The starting design is a nanobody set against a YlxR family protein from a Clostridiaceae bacterium.

Target sequence: MCAGCRERFEKTSMIRVARSPEGSAMYDPTKRITGRGAYLCYNRKCIDIARKRRALERALKVNIPDSLWEELGRALEEHTADEVIGSDCRSNTK

Starting nanobody: QVQLVETGGGLVQPGGSLRLSCTASGFTISDNLMTWYRQAPGKQRELVAVITPTGRYANYTDSVRGRFTISRDNTKNMVYLQMNSLKPEDTAVYYCNVYGSNSWGQGTQVTVSS

Here is the predicted structure of the unmutated complex.
Amino acid sequence: MCAGCRERFEKTSMIRVARSPEGSAMYDPTKRITGRGAYLCYNRKCIDIARKRRALERALKVNIPDSLWEELGRALEEHTADEVIGSDCRSNTK
Amino acid sequence: QVQLVETGGGLVQPGGSLRLSCTASGFTISDNLMTWYRQAPGKQRELVAVITPTGRYANYTDSVRGRFTISRDNTKNMVYLQMNSLKPEDTAVYYCNVYGSNSWGQGTQVTVSS
Repeated sequence: MCAGCRERFEKTSMIRVARSPEGSAMYDPTKRITGRGAYLCYNRKCIDIARKRRALERALKVNIPDSLWEELGRALEEHTADEVIGSDCRSNTK
Repeated sequence: QVQLVETGGGLVQPGGSLRLSCTASGFTISDNLMTWYRQAPGKQRELVAVITPTGRYANYTDSVRGRFTISRDNTKNMVYLQMNSLKPEDTAVYYCNVYGSNSWGQGTQVTVSS
């Protein structure tokens, strides 16, 4: 479920934020970090809604620094096109 | 009502070009990562291209890289796919979508045949 819009999508089709074993939140573009995760659509409004509502803080039970929110917004504009194509190619090899 | 309508498909000879259009209604595309997929007969729908919300960055699967160009016009709420150097292997129904959505339009048929 997206933490912003609360719609249900496949986790492979959403942005993942993982909680590290040390208790910090991390953007997980490869979706390989083990542990608790929260998910957002590849959508600016969903990121903004989740930030306003502290949805990642509730889902992960850790503080979410402003730098992480800014990283998610930047990644949406600069990196997700590459990440989406790369992720889809990996699913095709299996 | 959220709707995506694909147009611009047709029959074209190998080496030809087509430009597909996608018109969105019921929502604005400007916040979304937008995509084109295609589905050939008897095959699964596959991702072809993706473009970021502002249109500043795009990427493509290897099979179409260098031949296809995705673009968007957020003021018109439209997404495009320019397809050049078309091959018979590109024959498929083409769909635009919001990345991650399982709500699909009717698509537009592209047929590349001599």

Every structure and every verdict on binding here comes from computation, not experiment. Residues are numbered sequentially along each chain, not by an antibody scheme.

The binder's CDR1 lies along target Y42 to K45. Its D31 and L33 make backbone-to-backbone hydrogen bonds with target R44 and Y42 respectively, N32 hydrogen-bonds to target N43, and D31 forms a salt bridge with target K45. CDR2 residues V50, T52, P53, T54, Y57 and N59, with framework L47, cover the target's acidic, largely helical stretch from L76 to D88. From CDR3, Y99 rests against target S13, Y42 and V84.

Trial 1 scores V50I and suggests about the same predicted binding. Isoleucine keeps valine's contacts with target A81 and I85 and also reaches V84, while binder Y57 moves from target E77 and E78 toward A81 and D82. The extra carbon seems to fit without adding much, and the starting design stays.

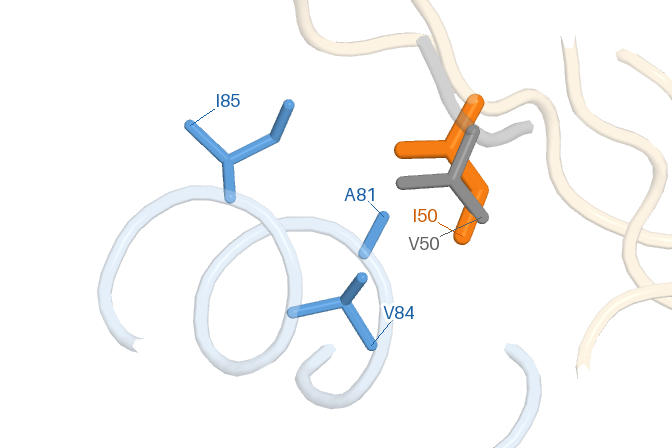
V50I beside target A81, V84 and I85, with the old side chain gray, the new one orange and target residues blue. Dashes in these pictures mark polar contacts in a single prediction; the text goes by what most predictions agree on, which may be fewer bonds.

Introduced in trial 2, Y99V gives a greatly improved predicted affinity. Valine touches target S13, Y42 and V84, just as tyrosine did, so a compact side chain may simply fit better there. Among other adjustments, binder L47 reaches target V84 and binder T52 gains a hydrogen bond to target E77, although the salt bridge to target K45 goes. Y99V is carried forward.

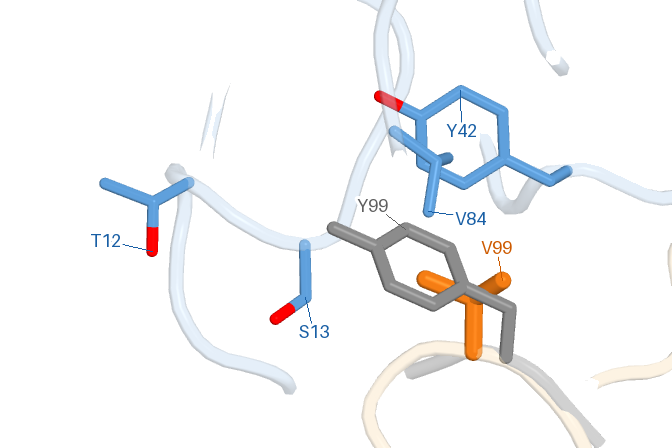
Y99V among target T12, S13, Y42 and V84.

Introduce P53K, in trial 3, and you get a decline in predicted binding. Proline sat against target L76 and E77, whereas lysine finds no lasting partner. The binder shifts, losing CDR1's hydrogen bonds to target Y42, N43 and R44 and bringing its own R56 near the like-charged target R74. Proline's shape may help hold the loop in place, and it is kept.

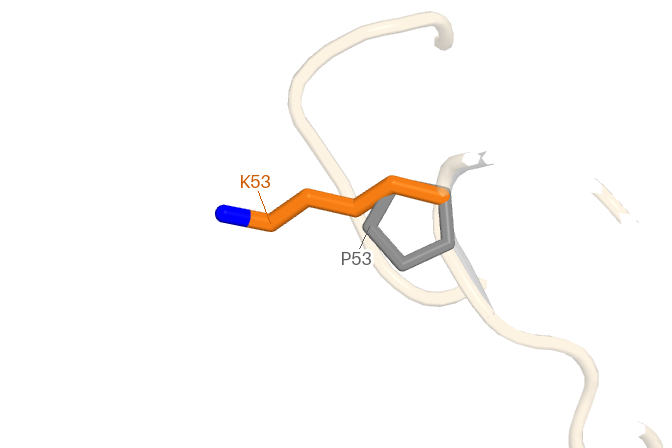
P53K, with the old binder laid onto the new pose and no target residue near enough to draw.

Scoring L33N in trial 4 predicts much poorer binding. Besides its backbone bond, leucine nestles against target Y42, L76 and T80. The variant cannot be placed reliably on the target, so its contacts are unknown, but a polar amide is probably a poor substitute in this largely nonpolar spot.

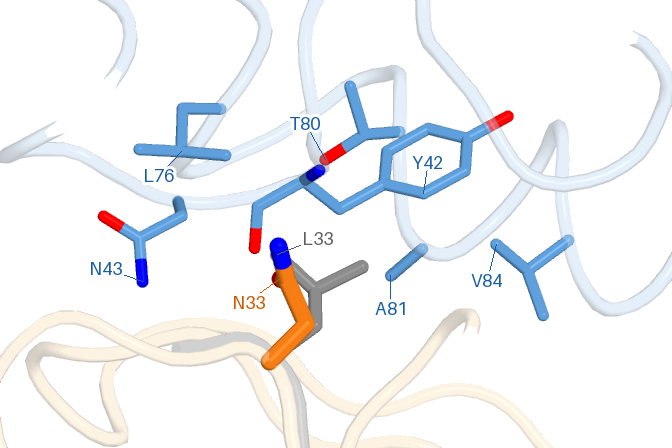
L33N laid onto the earlier pose, near target Y42, L76 and T80.

Introduced together in trial 5, L33V, T54F and G100Y give a severely compromised predicted affinity, with no dependable bound arrangement. Valine shortens the side chain that reached target Y42, L76 and T80, phenylalanine removes the hydroxyl facing target E77, and tyrosine adds bulk where glycine only grazed target F9 and S13. No single mutation can be blamed.

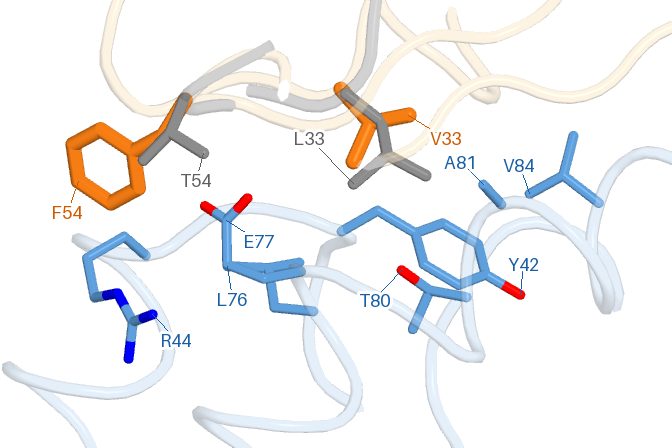
L33V and T54F laid onto the earlier pose, near target Y42, L76, E77 and T80.

Make L33I, in trial 6, and predicted binding falls steeply. Isoleucine is as large and as hydrophobic as leucine, yet the variant finds no convincing seat. Since asparagine also fared badly, the site formed by target Y42, L76 and T80 appears to need leucine's shape, which branches farther from the backbone, as well as its nonpolar character.

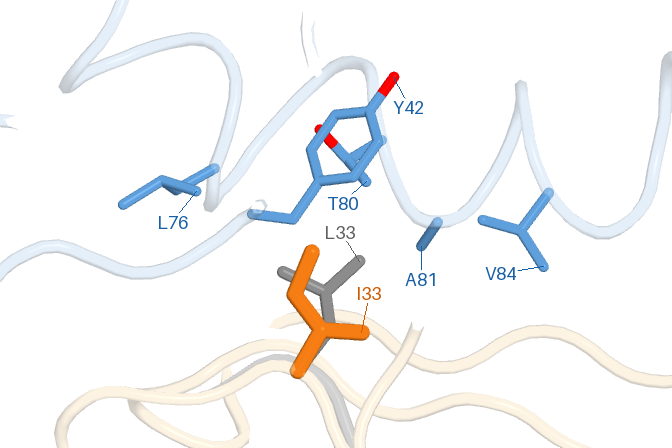
L33I beside target Y42, L76, T80, A81 and V84.

Trial 7 scores Y57E and points to far weaker predicted binding. Tyrosine lies across target E78, A81 and D82 and hydrogen-bonds to that aspartate. Glutamate gives up the ring and brings a negative charge to an acidic surface, which plausibly explains why no reliable complex emerges.

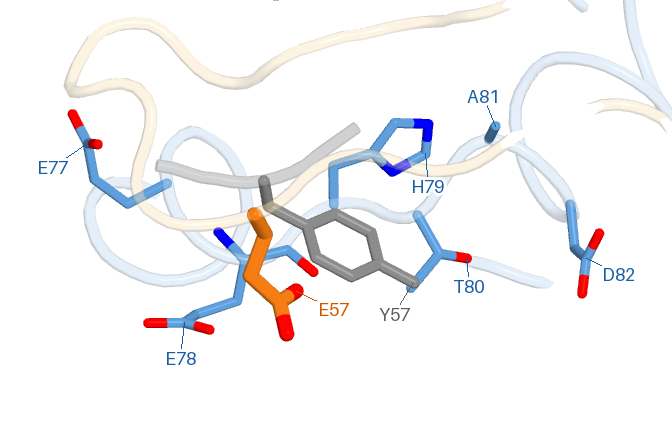
Y57E alongside target E77 through D82.

Introduced in trial 8, T52S gives a sharply reduced computed affinity and leaves the binder's placement uncertain. Threonine both leans on target E77 and hydrogen-bonds to it. Serine keeps the hydroxyl but lacks the methyl group, suggesting that the branched shape matters, through packing or by steadying the loop.

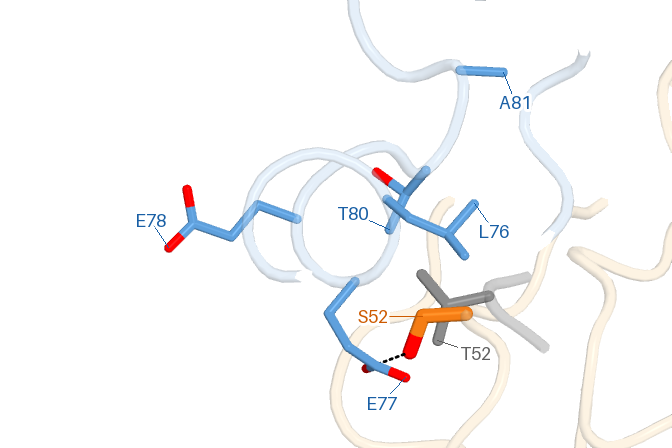
T52S near target L76, E77 and E78.

Introduce N32S, in trial 9, and the result is an improvement in predicted binding. Serine hydrogen-bonds to target N43 as asparagine did, so the contacts do not explain the gain. N32S joins Y99V in the best design so far.

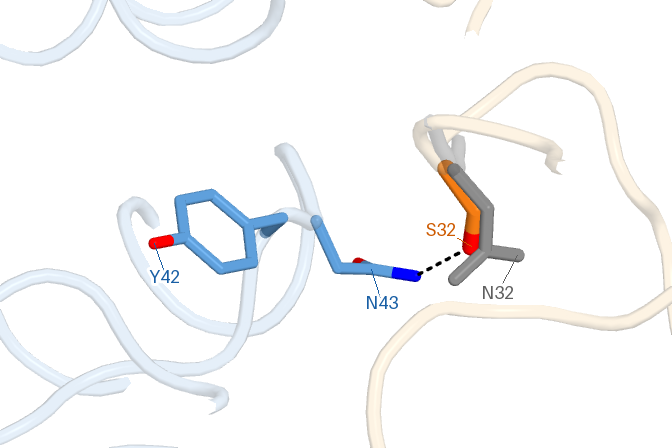
N32S beside target Y42 and N43.

Scoring T54Q, N59Y and G100N together in trial 10 predicts much poorer binding, without a trustworthy pose. Binder T54 had hydrogen-bonded to target E77, while N59 bonded to target D82 and touched I85. Longer side chains could disrupt either arrangement, and asparagine might crowd the glycine's place near target F9 and S13, but these effects cannot be separated.

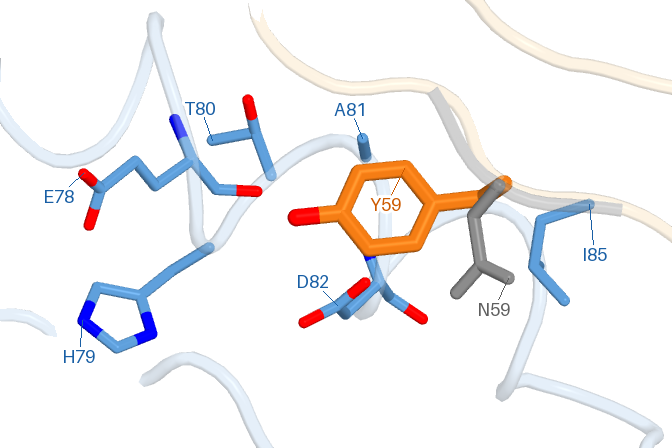
N59Y laid onto the earlier pose, near target A81, D82 and I85.

Introduced as a set in trial 11, S30N, L33S and G100S give a far lower predicted affinity and no settled complex. Binder S30 had no persistent contact and G100 only a glancing one. Losing leucine's packing on target Y42, L76 and T80 would fit the earlier results at binder position 33, though this trial does not isolate it.

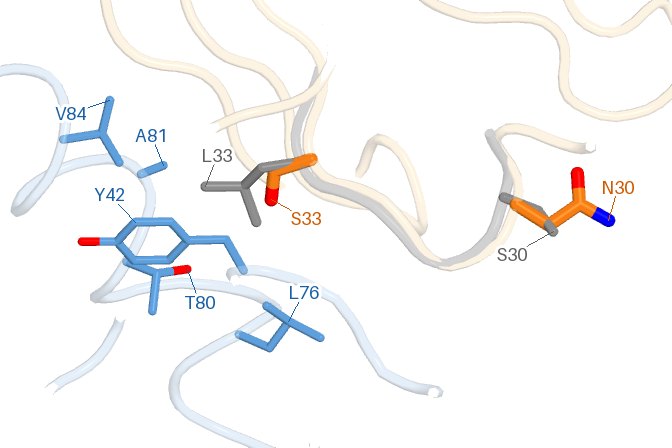
L33S and S30N laid onto the earlier pose, with target Y42, L76 and T80.

Make T54S, in trial 12, and you get essentially no shift in predicted binding. Serine loses threonine's packing against target E77 but keeps both the backbone and side-chain hydrogen bonds to it. Here the methyl group seems dispensable, unlike at binder position 52. The best design so far retains T54.

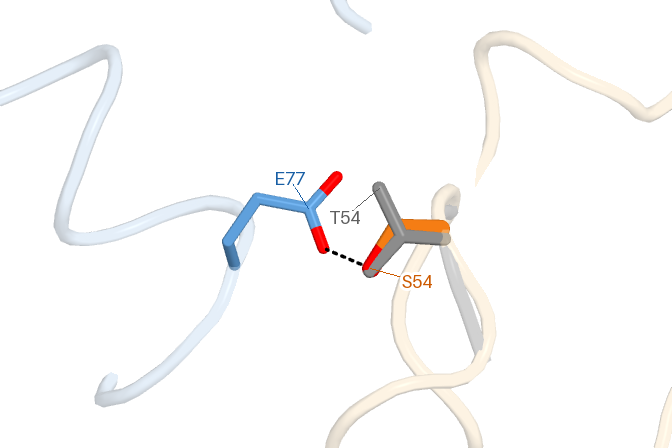
T54S beside target E77.

Trial 13 scores V99L and suggests much worse predicted binding. Leucine still touches target Y42 and V84 but no longer S13. Binder L33 gains contact with target A81 while losing its backbone bond and packing with Y42, and binder D31 leaves target K45. The longer side chain may push CDR1 out of register, consistent with valine also outperforming the bulkier tyrosine.

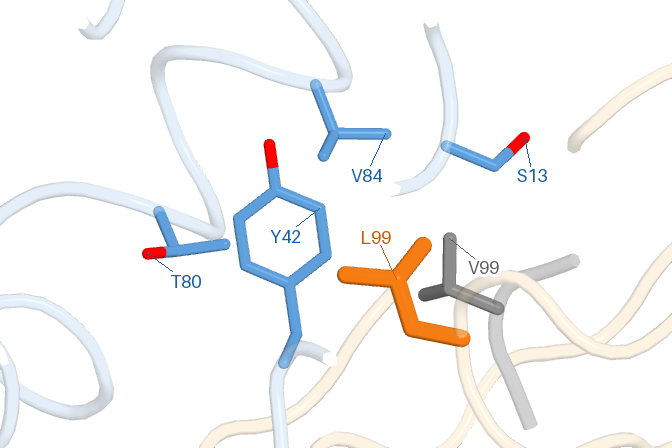
V99L among target S13, Y42, T80 and V84.

Introduced together in trial 14, S30K, T52V and T54S give an improved predicted affinity. Binder K30 gains a backbone hydrogen bond to target R44, despite bringing like charges close. V52 still presses on target E77 without threonine's hydrogen bond, and S54 keeps its bonds to that glutamate. Valine's resemblance to threonine supports the idea that branching matters at binder position 52. T54S was neutral alone, but credit within this combination cannot be assigned, and all three are carried forward.

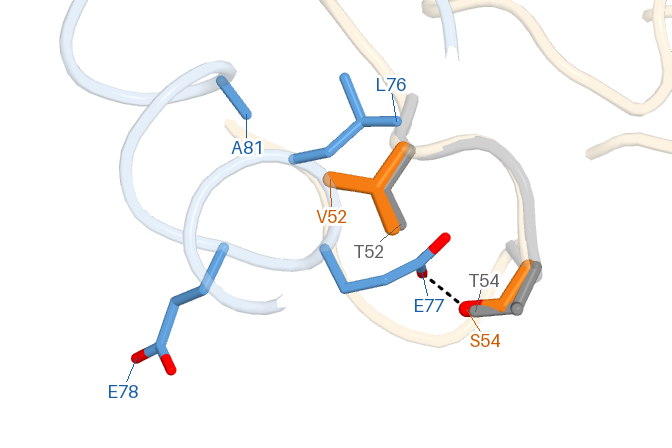
T52V and T54S near target L76, E77, E78 and A81.

Introduce N59F, in trial 15, and modelled binding drops sharply, leaving no credible placement. Asparagine hydrogen-bonds to target D82 while touching I85. Phenylalanine cannot make that bond, and its ring may be too large for the space.

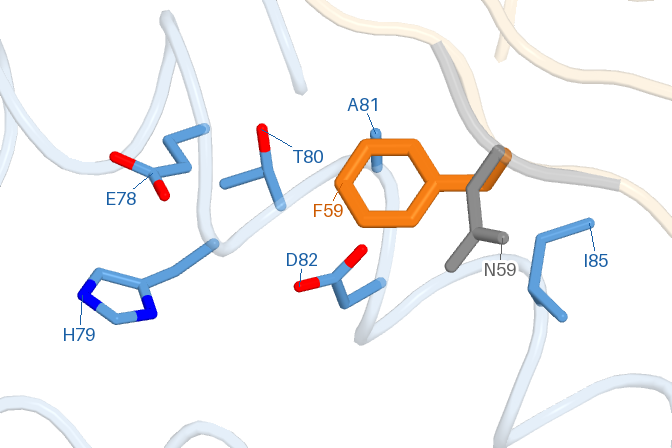
N59F laid onto the earlier pose, near target A81, D82 and I85.

Scoring D31Y, V52E and G100L in trial 16 predicts far poorer binding, with the pose unresolved. Tyrosine removes the charge behind the salt bridge that binder D31 now makes with target R44. Glutamate would put a negative charge against target E77, and leucine adds bulk near target F9 and S13. Any of these could contribute.

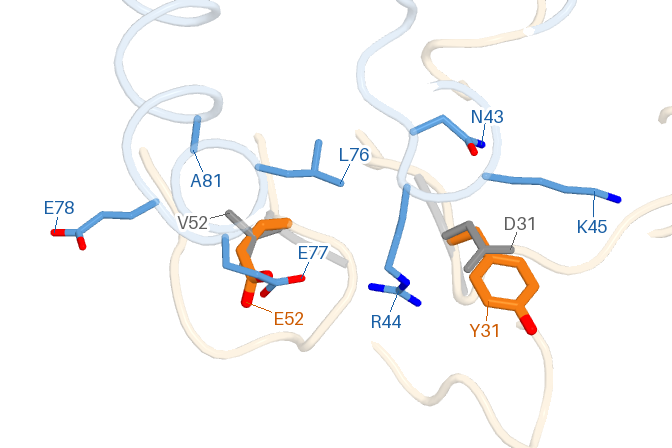
D31Y and V52E laid onto the earlier pose, near target R44, K45 and E77.

Introduced in trial 17, N59L gives a badly compromised predicted affinity and no reliable complex. Leucine is close to asparagine in size and might have suited target I85, but it cannot hydrogen-bond to D82. Taken with N59F, this points to the lost polar contact more than to bulk alone.

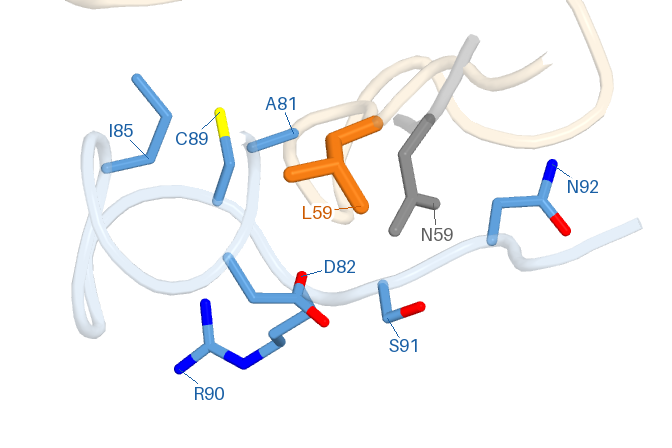
N59L near target A81, D82 and I85.

Make P53I, in trial 18, and predicted binding declines. Isoleucine keeps proline's contacts with target L76 and E77 and adds R44, and binder V52 and N59 also gain packing. However, binder S54 loses its backbone hydrogen bond to target E77. As with lysine, replacing proline may disturb the loop's geometry, which the added contacts do not appear to repay.

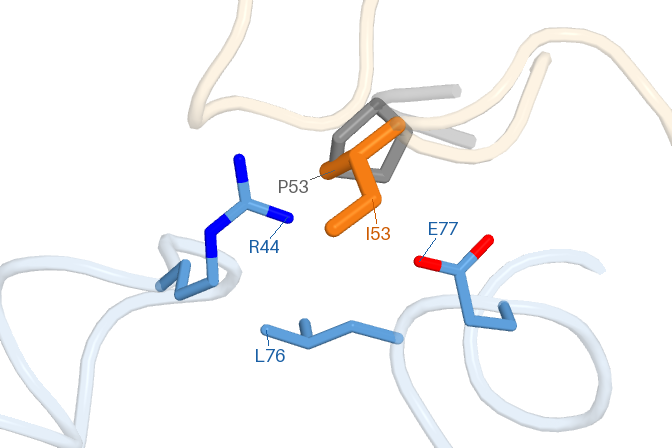
P53I beside target R44, L76 and E77.

Trial 19 scores S32E, V52K and N59Y and suggests much weaker predicted binding, with no dependable pose. Binder S32 by now only brushes target Y42 and N43. Lysine might seem to complement target E77, but it replaces the compact valine resting there, while tyrosine replaces the amide bonded to target D82. The latter echoes other losses at binder position 59, without proving the cause.

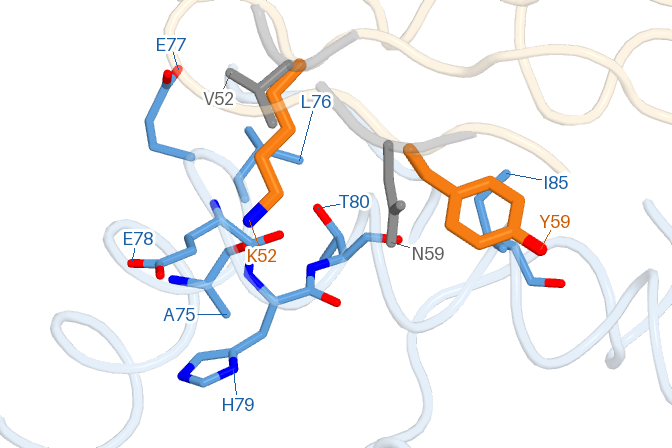
V52K and N59Y laid onto the earlier pose, near target L76, E77, E78 and I85.

The best design overall comes from trial 14 and carries S30K, N32S, T52V, T54S and Y99V. It is predicted to bind far better than the start, with a confidently modelled interface.

Final sequence: QVQLVETGGGLVQPGGSLRLSCTASGFTIKDSLMTWYRQAPGKQRELVAVIVPSGRYANYTDSVRGRFTISRDNTKNMVYLQMNSLKPEDTAVYYCNVVGSNSWGQGTQVTVSS

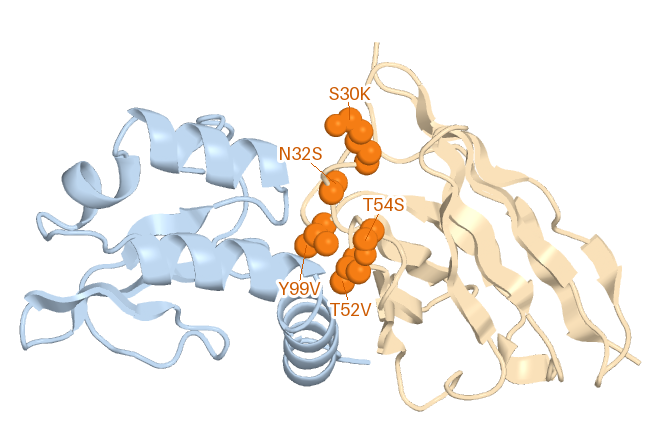
The whole final complex, with the target pale blue, the binder pale orange and side chains that differ from the start as orange spheres.

The predictions favor a binder that pairs its CDR1 backbone with target Y42 and R44 and fits closely along the acidic helical stretch. Around target Y42, they prefer leucine at binder position 33, where even isoleucine fares badly, and compact valine at 99 over leucine or tyrosine. Binder D31 supplies a negative charge beside target R44 and K45, while binder L47 and V50 provide nonpolar cover for target V84 and I85. Serine is favored over asparagine at binder position 32, and lysine is accepted at 30, though tested only in combination.

Around target E77, the predictions favor a small branched side chain at binder position 52, proline at 53 and a small hydroxyl-bearing residue at 54. Target D82 is best served by the binder's hydrogen-bond donors Y57 and N59. The changes to avoid, on this computed evidence, are a negative charge facing the acidic stretch, a nonpolar residue at binder position 59, trimming 52 to serine and replacing L33 or P53. Binder G100 was changed only in combinations that fared badly, so keeping it is cautious, but its own role remains unknown.